User: How can a nanobody grip a site where helices rich in charged side chains lie beside a strand offering hydrophobic groups and backbone hydrogen bonds? The target is Stage V sporulation protein S from Bacillota.

Target sequence: MKGADNIVEMKIGSGTKNGEKIRGYAPRCGKSLCELLKQNGEINIKSMGGAATNNAVKAIAHAQNLLEEENLGLIADSFVFKTEHMIREDGAEVDGVLLQIHTKLVA

Starting nanobody: QVQLVESGGRLVQTGGSLRLSCAASGDTDGILLMGWFRQAPGKEREFVAAISLLDGFTYYADSVAGRFTISRDNAKNTVALQMNSLKPEDTAIYYCAALHENASGKVPFYWGQGTQVTVSS

Predicted starting complex, target first:
Amino acid sequence: MKGADNIVEMKIGSGTKNGEKIRGYAPRCGKSLCELLKQNGEINIKSMGGAATNNAVKAIAHAQNLLEEENLGLIADSFVFKTEHMIREDGAEVDGVLLQIHTKLVA
Amino acid sequence: QVQLVESGGRLVQTGGSLRLSCAASGDTDGILLMGWFRQAPGKEREFVAAISLLDGFTYYADSVAGRFTISRDNAKNTVALQMNSLKPEDTAIYYCAALHENASGKVPFYWGQGTQVTVSS
């Protein structure tokens, strides 16, 4: 595997913008991930905090379903975990989990 | 349908800076992602940078992180790529790209015609 020098990072967030939920956030992130995987072969997905991490997992599941419709697949083969101190949208200070998931297109 | 028009490619010297622009027109409400790919002679097209129109997050290839910045201009359907600290290996045709969700749920990429960036030593 030779993608380490030029890996694309995709950030997936909580699915809110200005306090409002973004319609169809996780499925639409999944659509983007599916197409980016087809273009790049591999994508590092980053999320921070519980809501973002839930959305990232859902997006991967959606991307996998979409890829399977084309007789393709994905694997997630590396997970990097860290705790990070962060400030939520409401100003509260919490410890969140930074998660990086390496995903790869499979033929 | 979405049409993409790039501008700003030219010859610059190593260490220089350049700003590319891309304007989208047509059915722009379904765009999920806008960004840039590049293709150097004899190489495969590679991702450079993108911005999500869902949440505003920016994505970068490792080779350009810290040197390139993608942003949305004042016009909602325009993105710009600020390229600093340019190197000869940045020489390529730069293509604007948009990922568009259509009514059927399919998500095709749309591509511009490309703009040439040449970085001389």
């Amino acid at each position: 595997m030779k993608g380490a020098d030029n890996i694309v990072e995709m950030k997936i967030g909580s699915g809110t913008k200005n306090g409002e939920k973004i319609r169809g956030y996780a499925p639409r992130c999944g659509k983007s991930l599916c197409e980016l995987l087809k273009q790049n072969g591999e994508i590092n997905i980053k999320s921070m905090g519980g809501a973002a991490t839930n959305n990232a997992v859902k997006a991967i599941a959606h991307a996998q379903n979409l890829l399977e419709e084309e007789n393709l697949g994905l694997i997630a083969d590396s997970f990097v975990f860290k705790t990070e101190h962060m400030i939520r949208e409401d100003g509260a200070e919490v410890d969140g989990v930074l998660l990086q998931i390496h995903t790869k297109l499979v033929a | 349908q979405v049409q993409l028009v790039e501008s700003g490619g030219r010859l610059v010297q190593t260490g220089g800076s350049l700003r590319l622009s891309c304007a989208a027109s047509g059915d722009t409400d379904g765009i999920l992602l806008m960004g840039w790919f590049r293709q150097a002679p004899g190489k495969e097209r590679e991702f450079v940078a993108a911005i999500s129109l869902l949440d505003g997050f920016t994505y970068y290839a490792d080779s350009v992180a810290g040197r390139f910045t993608i942003s949305r201009d004042n016009a909602k359907n325009t993105v710009a790529l600020q390229m600093n600290s340019l190197k000869p290996e940045d020489t390529a045709i730069y293509y604007c790209a948009a990922l568009h969700e259509n009514a059927s749920g399919k998500v095709p990429f749309y591509w511009g015609q490309g703009t040439q960036v040449t970085v001389s030593s």

Model: It has to cover the hydrophobic groups while giving buried polar ones a partner. All structures and binding effects here are computed, not measured. Numbering is sequential along each chain, not by an antibody scheme.

User: What about binder Leu32 to Asp and Leu54 to Ile? Both leucines rest against the target's Arg28.

Model: The predicted effect is strongly negative, and no reliable pose emerges. Aspartate could pair with arginine, but leucine may better suit its hydrocarbon stem.

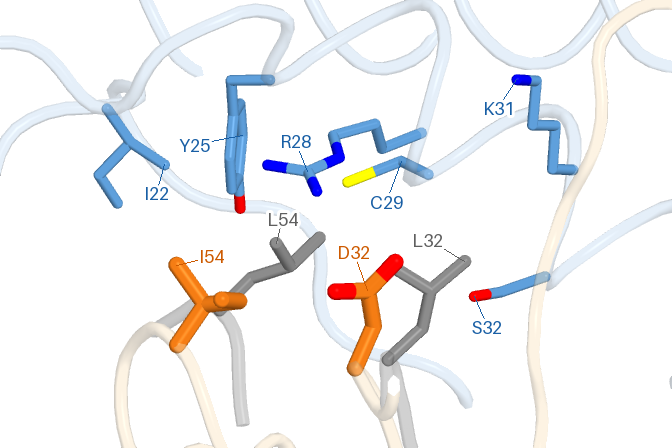
Asp32 and Ile54 overlaid on the parent pose near target Arg28, with old side chains gray, new ones orange and target residues blue. Each close-up shows one of several predicted models, with close polar atoms joined by dashes; a bond that most other predictions lack is treated as absent in the text.

User: And Tyr59 to Phe with Gly105 to Val? The tyrosine lies on target Met10 and Leu36; the CDR3 glycine grazes target Lys31.

Model: The calculation heavily disfavors this mutant and cannot place it confidently. Either the lost hydroxyl or a stiffer, bulkier loop could be responsible.

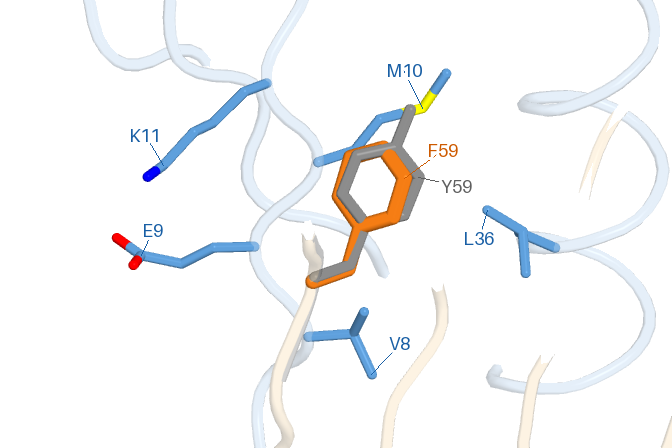
Phe59 overlaid on the parent pose near target Met10 and Leu36.

User: Take Phe57 to Tyr, Tyr59 to Trp and Glu101 to Arg. Phe57 covers target Lys11 and Gly13, beside Tyr59's patch, and Glu101 forms salt bridges with target Arg28 and Lys31.

Model: This is expected to be a much weaker binder, with no dependable pose. Reversing the charge at 101 plausibly turns attraction into repulsion, though the larger rings may contribute.

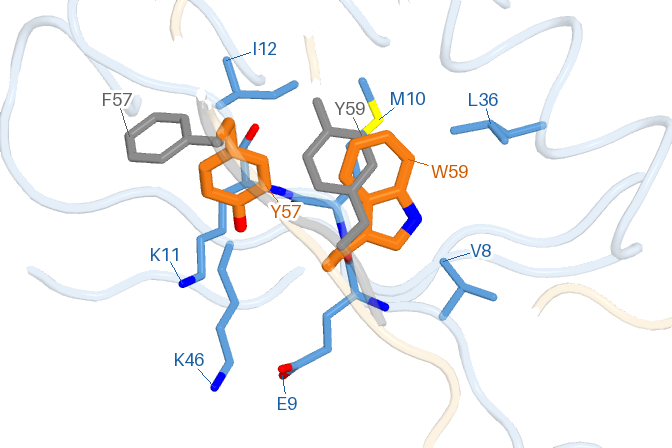
Tyr57 and Trp59 overlaid on the parent pose near target Met10 and Lys11.

User: What of Asp55 to Tyr, Glu101 to Trp and Phe109 to Lys? Besides Glu101's salt bridges, Asp55 hydrogen-bonds to target Tyr25, and Phe109 leans on target Glu35 and Gln39.

Model: It is strongly disfavored, and its placement is uncertain. Losing two acids and adding a lysine probably suits this basic surface poorly.

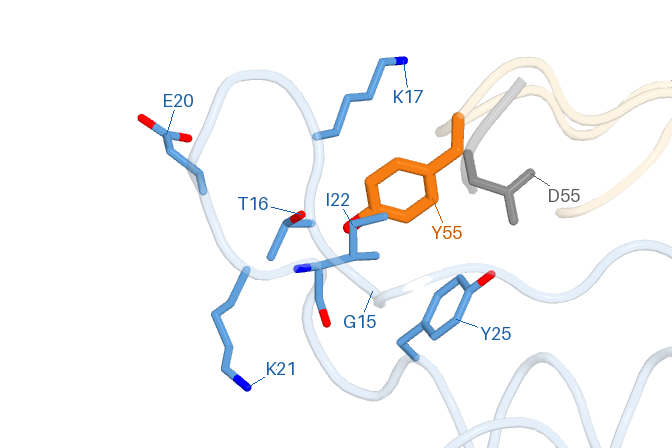
Tyr55 overlaid on the parent pose near target Lys17 and Tyr25.

User: Within CDR3, consider Leu99 to Gln, Val107 to Tyr and Phe109 to Ala. All touch target Glu35, and they also reach target Ser32, Lys31 and Gln39, respectively.

Model: The predicted effect is sharply negative, leaving no trustworthy pose. Together the replacements may disrupt a hydrophobic layer over the helix.

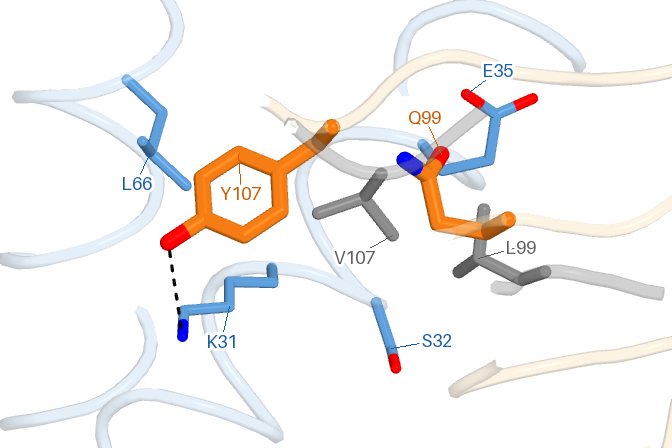
Gln99 and Tyr107 with target Lys31, Ser32 and Glu35.

User: How about Leu54 to Ile and Asp55 to Trp, where CDR2 meets target Arg28 and Tyr25?

Model: Much weaker binding is expected, without a convincing pose. Tryptophan cannot accept a hydrogen bond as aspartate does, and isoleucine branches closer to the backbone; either might matter.

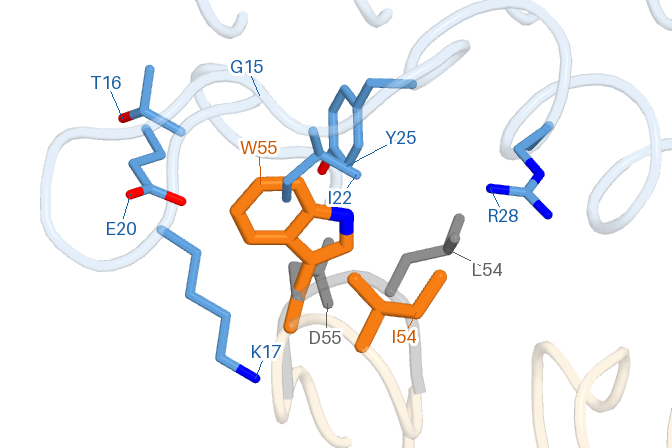
Ile54 and Trp55 overlaid on the parent pose near target Tyr25 and Arg28.

User: And at those same contacts, Leu54 to Ile with Asp55 to Thr?

Model: The calculation disfavors this by a wide margin. The nanobody adopts a different pose, with Ile54 against target Lys58 and Thr55 against target Ala61. That suggests the original pair helps anchor CDR2.

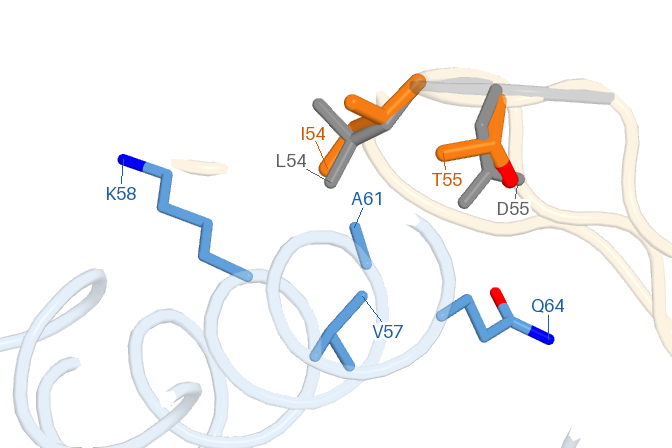
Ile54 and Thr55 near target Lys58 and Ala61, with the parent overlaid on the new pose.

User: What about Leu99 to Asn and Phe109 to Ile? The originals cover target Ser32, Glu35 and Gln39.

Model: The predicted effect is very negative, with no well-defined complex. Even a polar helix offers carbon atoms for packing, which these smaller side chains may cover less well.

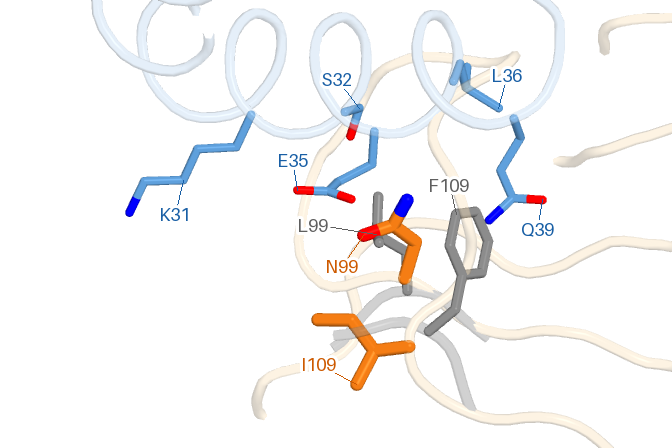
Asn99 and Ile109 overlaid on the parent pose near target Glu35 and Gln39.

User: Consider Asp55 to Ala, Tyr59 to Trp and Val107 to Ala. The originals contact the target at Tyr25, at Met10 and Leu36, and at Lys31 and Glu35, respectively.

Model: A far weaker binder is expected, and the pose is unresolved. Ala55 gives up a hydrogen bond and Trp59 may crowd its patch, but the effects cannot be separated.

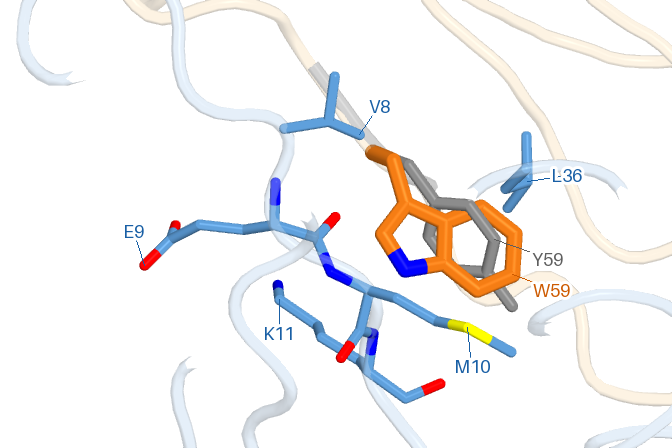
Trp59 overlaid on the parent pose near target Met10 and Leu36.

User: And Leu54 to Tyr with Val107 to Pro? The leucine meets target Arg28, the valine target Lys31 and Glu35.

Model: This mutant is heavily disfavored and finds no credible pose. Tyrosine may fit badly, or proline may distort CDR3.

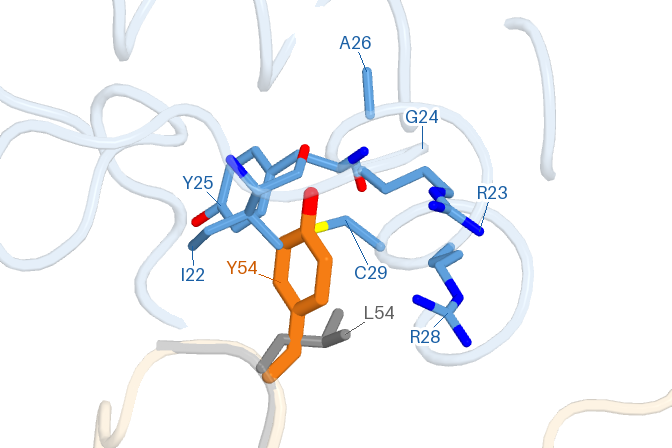
Tyr54 overlaid on the parent pose near target Tyr25 and Arg28.

User: What about Gly56 to Asp and Thr58 to Ala in CDR2? Gly56 has no lasting target contact, and Thr58 only brushes target Lys11.

Model: The predicted effect is positive, so this becomes the parent sequence. Asp56 forms a salt bridge with target Lys17, while Ala58 still brushes Lys11. Binder Tyr60 gains a backbone-to-backbone hydrogen bond with target Glu9, although binder Asp62 now sits near that like charge. The salt bridge is a likely contributor, but neither replacement appears alone.

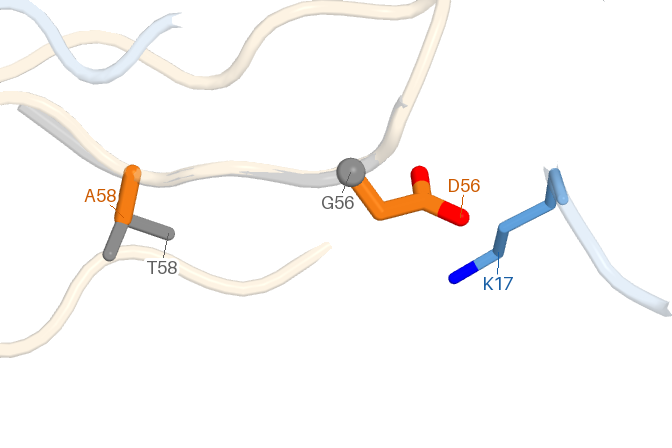
Asp56 and Ala58 with target Lys17.

User: From there, take Asp55 to Asn and Tyr59 to Glu. Asp55 bonds to target Tyr25; Tyr59 now lies against target Met10, Lys11 and Leu36 and hydrogen-bonds to Lys11's backbone.

Model: It is expected to bind far more weakly than the new parent, with no reliable placement. Asparagine loses the charge at 55, and glutamate probably makes a poor substitute for a ring on a hydrophobic patch.

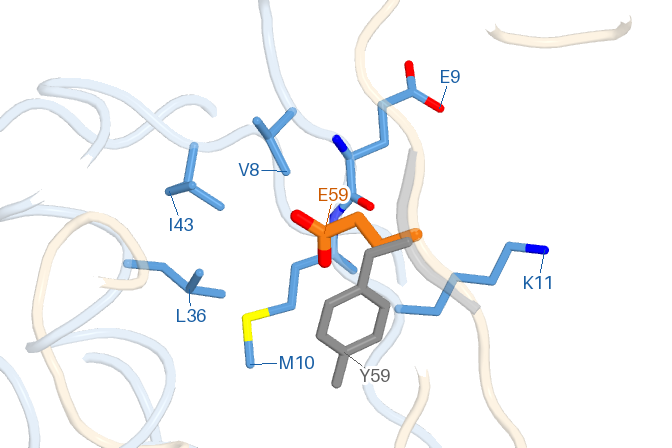
Glu59 overlaid on the parent pose near target Met10 and Leu36.

User: How about Leu32 to Arg, Leu33 to Arg and Phe109 to Leu? The CDR1 leucines touch target Arg28 and Leu36, and Phe109 target Glu35 and Gln39.

Model: The calculation is strongly against it and settles on no clear pose. Arginines would bring positive charge toward a like charge and a hydrophobic residue, which may compound the loss of the ring.

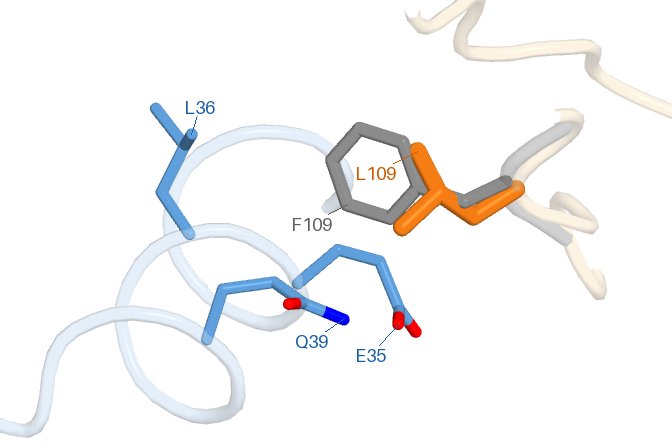
Leu109 overlaid on the parent pose near target Glu35 and Gln39.

User: And Tyr59 to Lys with Val107 to Thr? The tyrosine spans target Met10, Lys11 and Leu36; the valine meets target Lys31 and Glu35.

Model: The predicted effect is large and negative, and the pose shifts. Lys59 keeps Met10 and Leu36 but loses Lys11, and Thr107 makes no persistent contact. Binder Phe47 leaves target Leu36, while binder Tyr60 and Asp62 lose backbone bonds to target Glu9 and Ile7. The tyrosine may help keep the binder aligned with that strand.

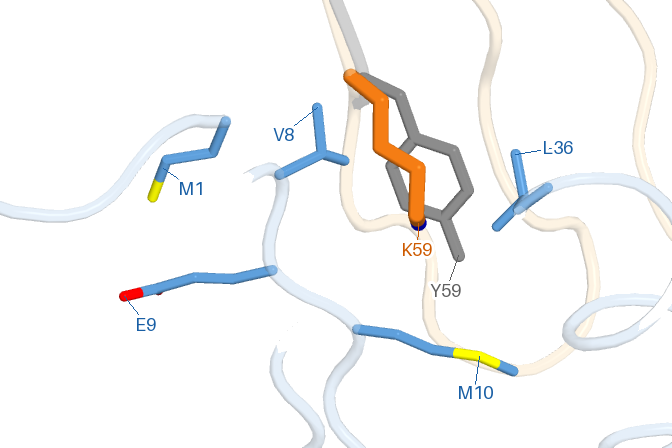
Lys59 near target Met10 and Leu36, with the parent overlaid on the new pose.

User: What of Leu53 to Trp, Val107 to Ala and Pro108 to Ser? Only the valine has steady contacts, with target Lys31 and Glu35.

Model: This mutant is favored by the calculation and becomes the parent sequence. Trp53 and Ser108 make no steady contact, and Ala107 just skims the valine's partners. Binder Gly105's backbone gains a hydrogen bond to target Lys31, and binder Asp62 is no longer close to target Glu9, though binder Leu33 loses target Leu36. CDR3 may settle better, but the contacts do not show which replacement helps.

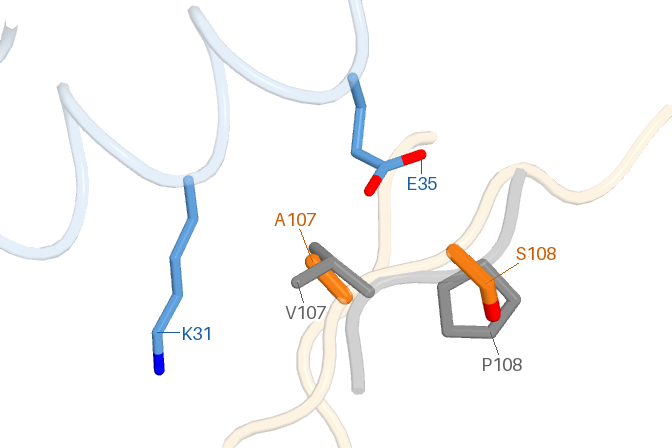
Ala107 and Ser108 with target Lys31 and Glu35.

User: Now consider Phe57 to Gln, Ala107 to Arg and Phe109 to Lys. Phe57 covers target Lys11 and Gly13, Ala107 skims target Lys31 and Glu35, and Phe109 rests on target Glu35 and Gln39.

Model: A much weaker binder is expected, with no secure pose, so the parent stays. Losing two rings and adding positive charge near Lys31 probably outweighs any attraction to Glu35.

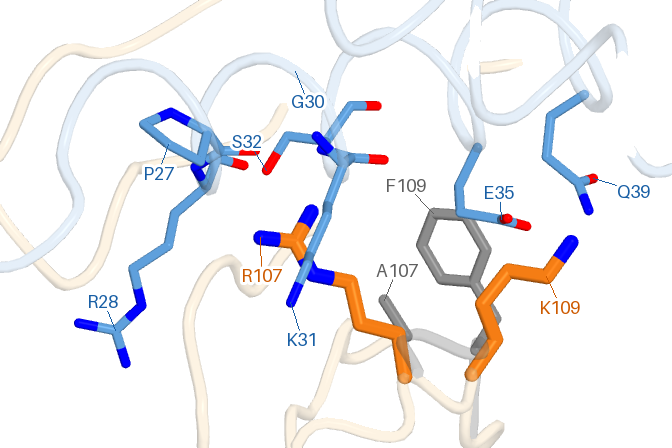
Arg107 and Lys109 overlaid on the parent pose near target Lys31, Glu35 and Gln39.

User: Which design comes out best overall?

Model: The one carrying Leu53 to Trp, Gly56 to Asp, Thr58 to Ala, Val107 to Ala and Pro108 to Ser. It is expected to be a much stronger binder than the start, with a confidently modelled interface.

Final sequence: QVQLVESGGRLVQTGGSLRLSCAASGDTDGILLMGWFRQAPGKEREFVAAISWLDDFAYYADSVAGRFTISRDNAKNTVALQMNSLKPEDTAIYYCAALHENASGKASFYWGQGTQVTVSS

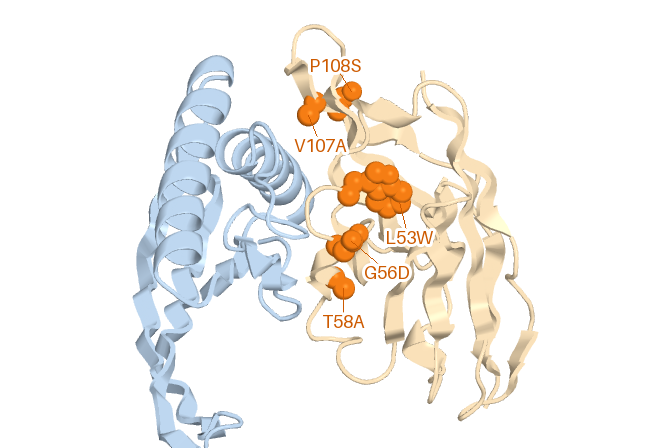
The final complex, with the target pale blue, the binder pale orange and side chains differing from the start as orange spheres.

User: So what does this target want from a binder?

Model: The predictions favor acids at binder positions 55, 56 and 101, facing target Tyr25, Lys17 and the Arg28/Lys31 pair. They favor Phe57 and Tyr59 over the target strand, Phe109 and leucines at 32, 54 and 99 against the helical face, and a small residue at 107 alongside Ser108 and Trp53. The framework contributes too, through backbone bonds from 60 and 62 to the strand and packing by Phe37, Phe47 and Trp111.

They disfavor adding positive charge near the basic residues, removing those acids, or reshaping the hydrophobic anchors. Because every mutant combines replacements, these preferences remain inferences about individual positions.